Q: What surface does the binder cover?

A: A mostly helical face of a bacterial PCRF domain-containing protein, where acidic side chains surround a hydrophobic patch. Structures are computed, and every effect on binding is a judgment drawn from the modelled interface, not a measurement.

Q: The target is: RYDELNELLSDPDVVSDPKRLRALSKEQSGITAPVETYREYKNVNEQINETKDLLGEKLDDEMREMAKEVFAELQKEKADLEERLKLLL

The starting binder, a nanobody numbered sequentially, is: DVQLVESGGGLVQAGGSLRVSCAASGRTFSIRIVGWFRQAPGKEREFVAAINWSGGSTYYADSVKGRFTISRDSAKNTVYLQMNSLKPEDTAVYYCAARDRRRVGPADIPENYDYWGQGTQVTVSS

Predicted complex (target, then binder):
């Protein structure tokens, strides 16, 4: 529905109809933030898994430390997104 | 999009020092890692150094360890490469590159970088 709403809000026939535009815009604003936040959460979880895989490989000590730092950043980002999702739901 | 602009290249005598800069603009919050690469004529692009944009950890190629220092000024969205004890073999075009926060992988592989600057020429005379 999110992609459909975005396409409808760009449609000249919809944009020229004030009642329809207003109704679709209201629906979009109630959906956009949760959908975008959840997509970002899924992406961060994917990156966490990929970083775990990288840390399981043989790496230079310095590159391993950089990857560990990225892993810690991703865990914090995950926690922040979980908090945002609680507020949006 | 992120835009990267290098500056500070030039001609310097062997044993001398030079600092190159990489100014980032646009969606800079999406940057995870910034790296410096270099390419001499007829050679492949070679990793030089990388820094975690927010965390500050660094990684250097063996050929530059102890001579080059990568750093970041967060207030200016700028990454620096301080090059000391320069040698003629350091002569190259130096490229700044940035990795989007969505990408994971070793920091010394150019294919793991999403945004590239135009390059700045560093020439070290003997």
């Amino acid at each position: 529905r999110y992609d459909e709403l975005n396409e409808l809000l760009s449609d000249p026939d919809v944009v020229s109809d004030p009642k329809r535009l207003r109704a679709l815009s209201k629906e979009q604003s109630g959906i956009t933030a949760p959908v975008e936040t959840y997509r970002e959460y899924k992406n961060v979880n994917e990156q966490i898994n990929e970083t775990k895989d990288l840390l399981g490989e043989k790496l230079d000590d310095e590159m391993r430390e950089m990857a560990k730092e990225v892993f810690a950043e991703l865990q914090k980002e995950k926690a922040d997104l979980e908090e945002r999702l609680k507020l949006l739901l | 999009d992120v835009q990267l602009v290098e500056s500070g290249g030039g001609l310097v005598q062997a044993g001398g020092s030079l600092r190159v800069s990489c100014a980032a603009s646009g969606r800079t919050f999406s940057i995870r890692i910034v790296g410096w690469f270099r390419q001499a004529p007829g050679k492949e692009r070679e990793f030089v150094a990388a820094i975690n944009w927010s965390g500050g950890s660094t990684y250097y190629a063996d050929s530059v360890k102890g001579r080059f220092t990568i750093s970041r000024d967060s207030a200016k969205n700028t990454v620096y490469l301080q090059m000391n004890s320069l040698k003629p073999e350091d002569t190259a075009v130096y490229y700044c590159a940035a990795r989007d926060r969505r990408r994971v992988g070793p920091a010394d592989i150019p294919e793991n970088y999403d945004y590239w600057g135009q390059g700045t020429q560093v020439t070290v005379s003997s």

Each variant is compared with its parent, the best design so far. Is any binding penalty predicted for Arg32→Asn/Gly55→Tyr?

A: Yes, a large one. In the parent, CDR1's Arg32 forms salt bridges with target Glu73 and Glu77, and the backbone of CDR2's Gly55 hydrogen-bonds to Glu73. The variant cannot be placed reliably; lost charge or added bulk could be responsible.

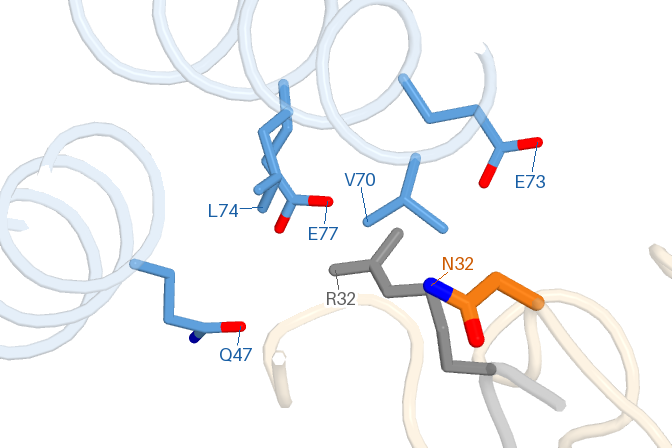
Arg32→Asn near target Val70, Glu73 and Glu77, with the old side chain gray, the new orange and target residues blue. Only one of the repeated predictions is pictured each time, with dashes for its possible hydrogen bonds; the text follows the consensus of the predictions, so the two can differ.

Q: Is Ser54→Ala/Arg101→Leu a predicted upgrade?

A: No, a downgrade. CDR2's Ser54 loses its hydrogen bond to target Glu73, and CDR3's Arg101 trades its Glu77 salt bridge for a backbone hydrogen bond to Gln47. Both mutations remove partners for acidic groups.

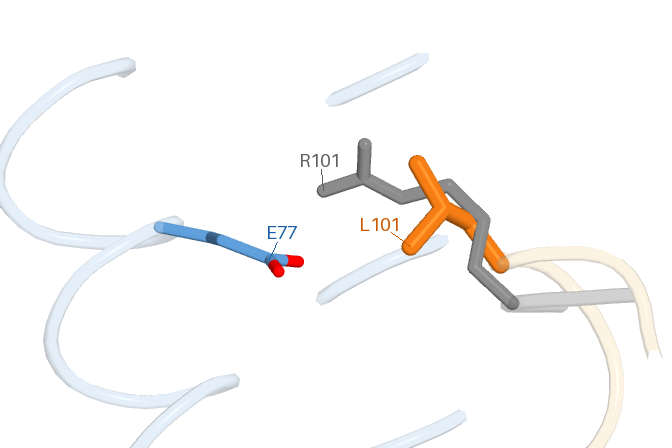
Arg101→Leu near target Glu77.

Q: Is Asn52→Phe/Ile109→Ser likely to make the binder stickier?

A: No, likely far less sticky, with no dependable pose. CDR2's Asn52 hydrogen-bonds to target Glu69 and Glu73, which phenylalanine's ring cannot do. CDR3's Ile109 has no stable target contact, but may also matter.

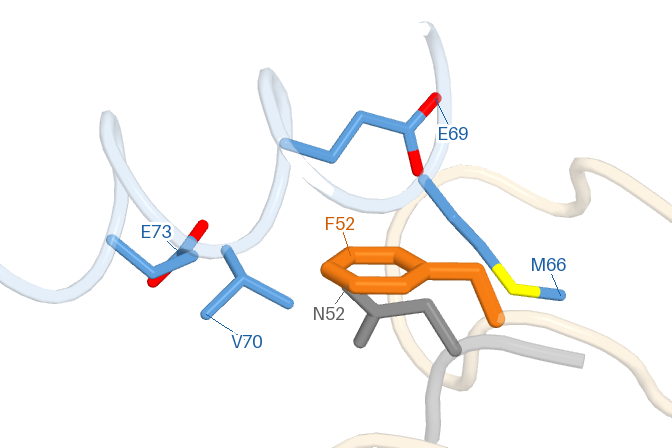
Asn52→Phe near target Glu69 and Glu73.

Q: Any predicted penalty from Arg99→Ile/Arg103→Val?

A: None; it's a bonus, and this becomes the parent. Of these CDR3 arginines, only Arg103 even grazes the target, at Gln47. Neither replacement makes lasting contact, so the contacts don't explain the gain.

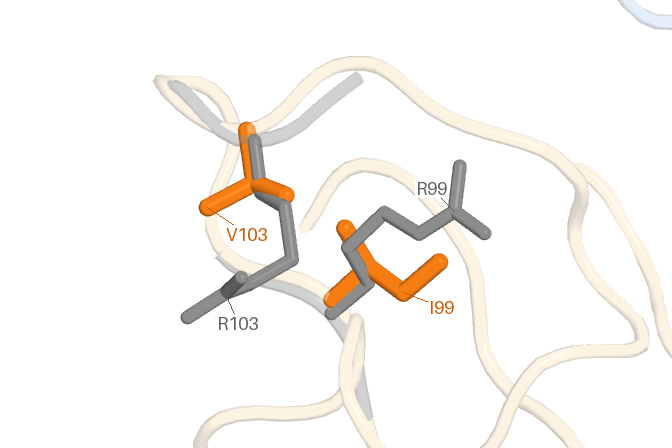
Arg99→Ile/Arg103→Val, with no target residue close enough to draw.

Q: Does Ile33→Ser/Ser57→Asn look like an upgrade?

A: No, a steep predicted downgrade, with no trustworthy pose. CDR1's Ile33 rests against target Met66, while CDR2's Ser57 hydrogen-bonds to Glu69 through backbone and side chain. Serine offers less hydrophobic surface at 33, and asparagine may fit poorly at 57.

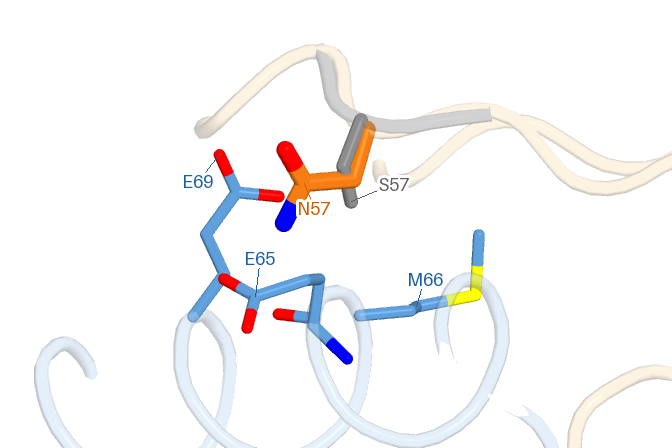
Ser57→Asn laid onto the parent's pose, near target Met66 and Glu69.

Q: Should Ala50→Pro/Gly55→Leu make it stickier?

A: No, likely much less sticky. Pro50 presses against target Met66 and Leu55 against Glu69, but hydrogen bonds disappear: Gly55's to Glu73, Ser57's backbone bond to Glu69 and Tyr59's to Asp60. Either mutation may distort CDR2.

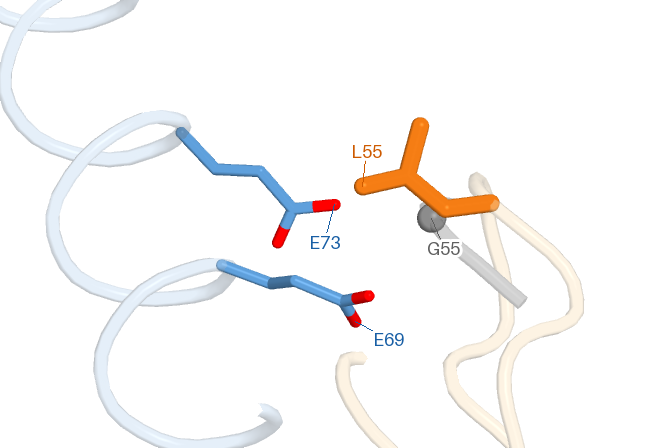
Gly55→Leu near target Glu69 and Glu73.

Q: Is a penalty expected from Arg32→Ser/Arg101→Lys?

A: Yes, a heavy one, and the pose becomes uncertain. Arg101 only brushes target Glu40 and Gln47 in this parent, and lysine keeps its charge. That points toward Arg32's lost salt bridges, though the pairing prevents proof.

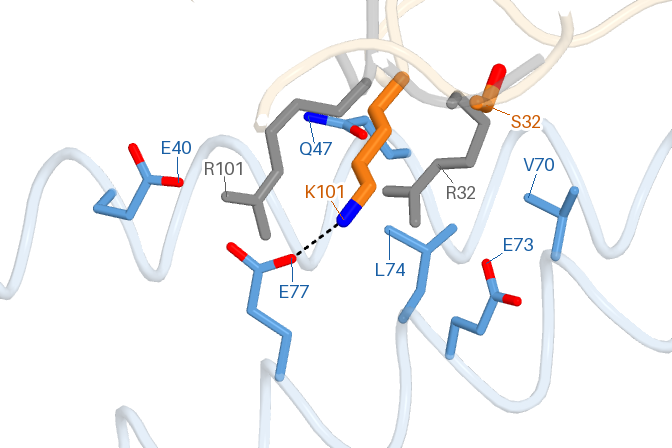
Arg32→Ser/Arg101→Lys near target Gln47, Glu73 and Glu77.

Q: Is Val104→Met an upgrade?

A: No, a predicted downgrade. CDR3's Val104 nestles against target Gln47, Glu50 and Thr51. Methionine only skims these, and the binder's Pro106 loses its packing against Met63, suggesting that the longer side chain displaces the loop.

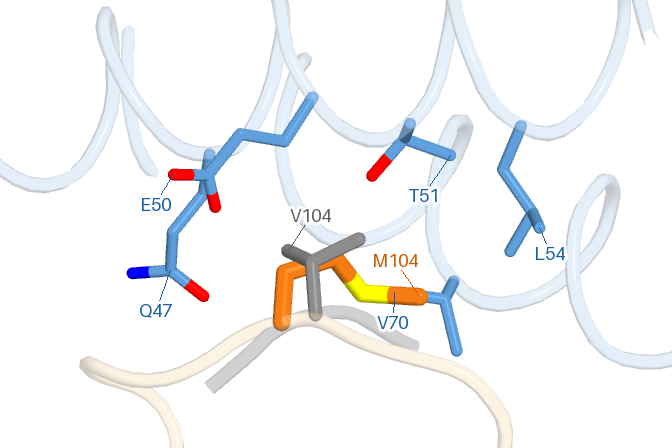
Val104→Met near target Gln47, Glu50 and Thr51.

Q: Is Arg32→Gln/Gly56→Leu likely to be stickier?

A: No, likely less sticky. Gln32 keeps arginine's packing against target Val70 but neither salt bridge. In CDR2, Leu56 adds a backbone hydrogen bond to Glu69 and Ser57 gains contact with Met66, apparently too little to compensate.

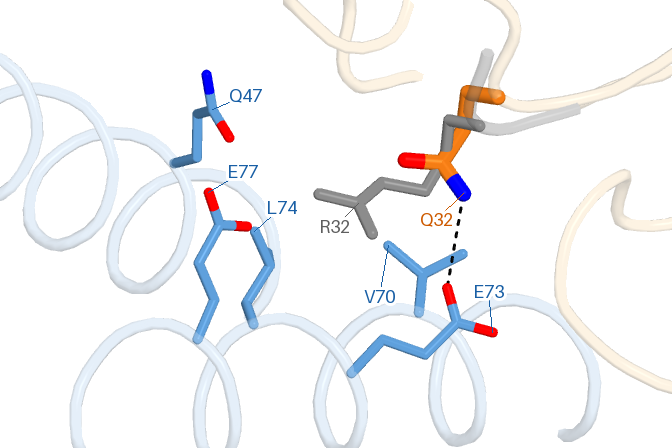
Arg32→Gln near target Val70, Glu73 and Glu77.

Q: Does Gly55→Ala/Tyr59→Leu carry a penalty?

A: Yes, one is predicted. In CDR2, Leu59 still lies against target Glu62 and Met63, but lacks tyrosine's hydroxyl for bonding to Asp60. Ala55 leans on Glu69, while the backbone bonds from 55 to Glu73 and from Ser57 to Glu69 vanish.

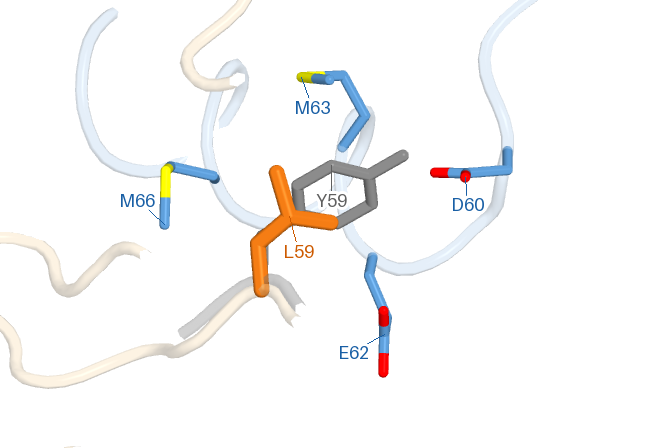
Tyr59→Leu near target Asp60, Glu62 and Met63.

Q: Would Gly105→Asn be an upgrade?

A: No, a major predicted downgrade. Both residues scarcely reach target Leu54, yet Val104 loses Gln47, and Arg32 loses Val70 and its Glu73 salt bridge. Glycine may permit a CDR3 shape that keeps the wider interface seated.

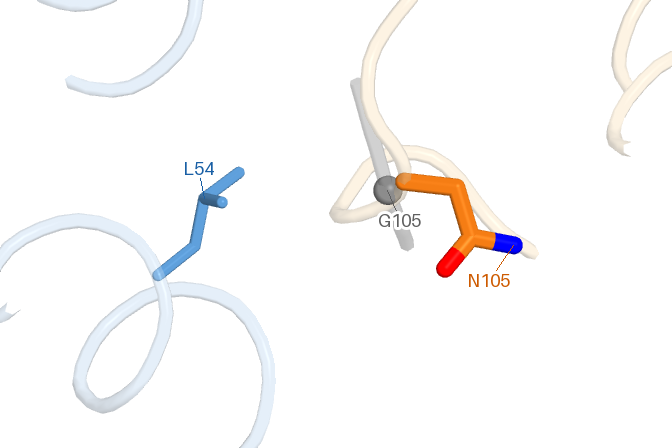
Gly105→Asn near target Leu54.

Q: Is the binder likely to be stickier with Val104→Ala?

A: Yes, likely stickier, making this the parent. Alanine keeps target Gln47 and Glu50 but releases Thr51. Binder Tyr60 and Arg101 gain backbone hydrogen bonds to Glu62 and Gln47 respectively, though the Gly55 bond and framework Lys65's salt bridge to Glu62 lapse. A smaller residue may let the loop settle better.

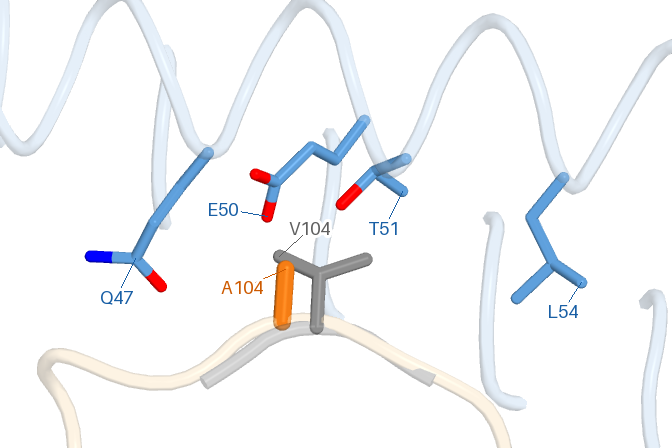
Val104→Ala near target Gln47, Glu50 and Thr51.

Q: Any expected penalty from Pro106→Arg/Asn112→Leu?

A: None; it's a bonus, and both CDR3 mutations carry forward. Proline contacts target Leu54, whereas arginine's long chain reaches Met63 too, without a salt bridge. Ile33 slips off Met66, and residue 112 makes no consistent contact either way. The wider packing may help, but neither mutation is isolated.

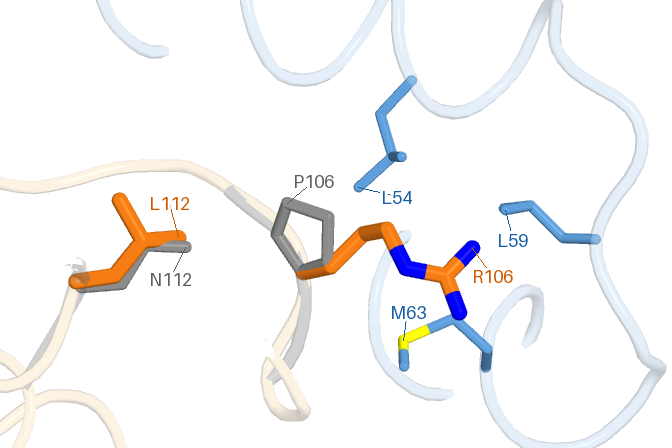
Pro106→Arg/Asn112→Leu, with target Leu54, Leu59 and Met63.

Q: Is Ser57→Asp an upgrade over that parent?

A: No, a severe predicted downgrade, with no credible pose. Serine sits against target Met66 and hydrogen-bonds to Glu69. Aspartate is larger and would probably repel that glutamate.

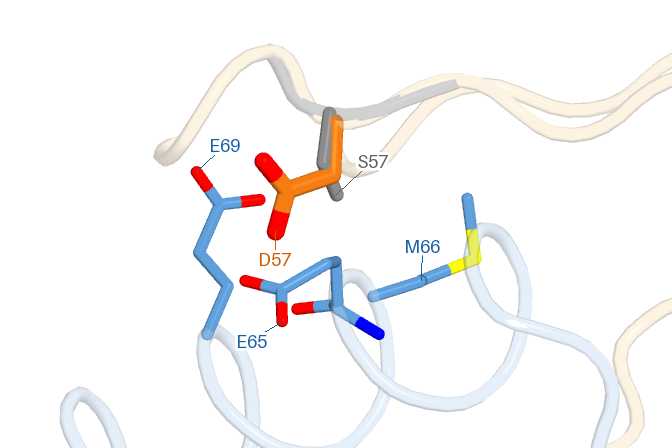
Ser57→Asp laid onto the parent's pose, near target Met66 and Glu69.

Q: Might Arg102→Thr/Ala107→Phe make it stickier?

A: No, likely about unchanged, so the parent stays. In CDR3, Phe107 covers target Met63, Met66, Ala67 and Val70, where alanine hardly makes contact. Thr102 keeps the backbone bond to Asn43 but loses packing there, and Arg106 leaves Leu54. Gains and losses may cancel.

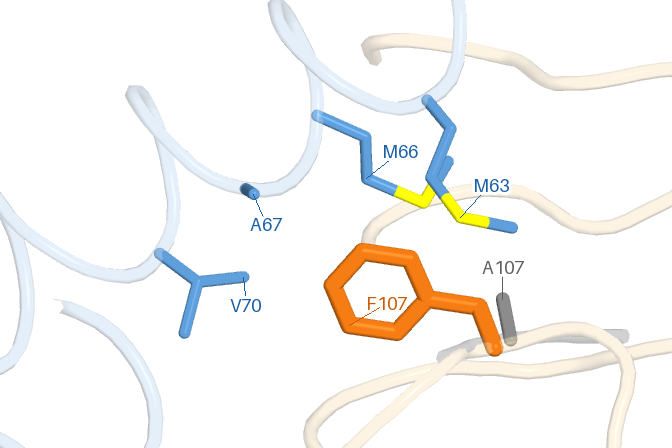
Ala107→Phe near target Met63, Met66, Ala67 and Val70.

Q: Is a penalty predicted for Gly55→Asn/Ala107→Lys?

A: Yes, a large one, and no convincing pose emerges. Gly55 lies lightly against target Glu69 and Glu73, and Ala107 against Met63 and Met66. Asparagine may crowd CDR2, or lysine may force a charge into the hydrophobic patch.

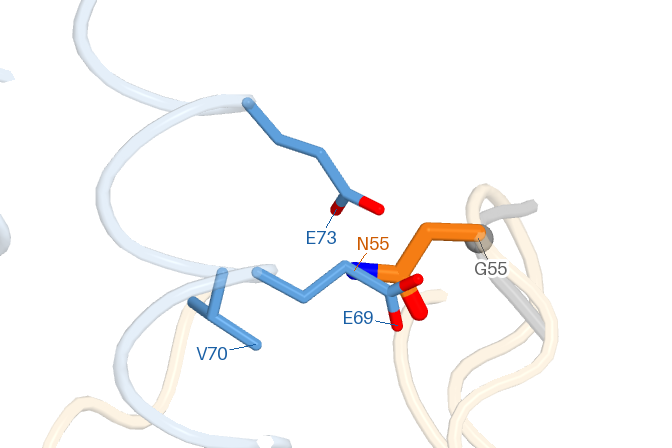
Gly55→Asn laid onto the parent's pose, near target Glu69 and Glu73.

Q: Is Gly105→Ser/Asp108→Trp an upgrade?

A: No, a sharp predicted downgrade. Ser105 hydrogen-bonds to target Thr51, CDR3's Trp108 adds Leu54 to aspartate's Met63 contact, and Arg106 gains a salt bridge to Glu57. But Tyr59 loses Asp60 and Ala104 loses Gln47, suggesting that the new contacts shift the binder.

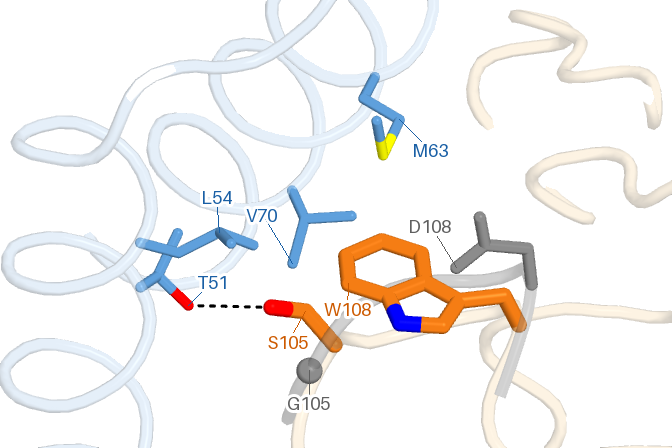
Gly105→Ser/Asp108→Trp near target Thr51, Leu54, Met63 and Val70.

Q: Which design is best overall?

A: The one carrying Arg99→Ile/Arg103→Val/Val104→Ala/Pro106→Arg/Asn112→Leu, all in CDR3. Its modelled interface is confident, and it is predicted to bind far better than the start.

Its sequence is: DVQLVESGGGLVQAGGSLRVSCAASGRTFSIRIVGWFRQAPGKEREFVAAINWSGGSTYYADSVKGRFTISRDSAKNTVYLQMNSLKPEDTAVYYCAAIDRRVAGRADIPELYDYWGQGTQVTVSS

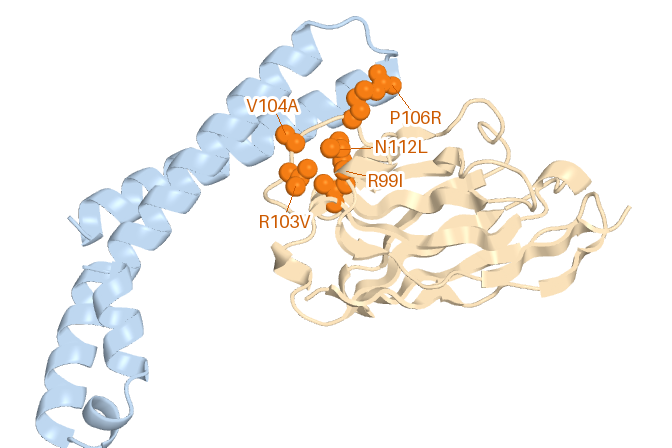
The final complex, with the target pale blue, the binder pale orange and changed side chains as orange spheres.

Q: What does this target want from a binder?

A: The predictions favor complementary partners for its acidic residues: Arg32 for Glu73 and Glu77, compact hydrogen-bond donors at 52, 54 and 57 for Glu69 and Glu73, and Tyr59 for Asp60. In the final model, Lys65 and Arg101 also form salt bridges, to Glu62 and Glu77 respectively.

In CDR3 they favor a small residue at 104 and, tentatively, a long one at 106 across target Leu54 and Met63. They argue against neutralizing 32, putting an acid at 57, or replacing the glycines at 55 and 105, though much of that evidence comes from paired mutations. Extra contacts alone bring no assured predicted gain, especially when established hydrogen bonds are lost.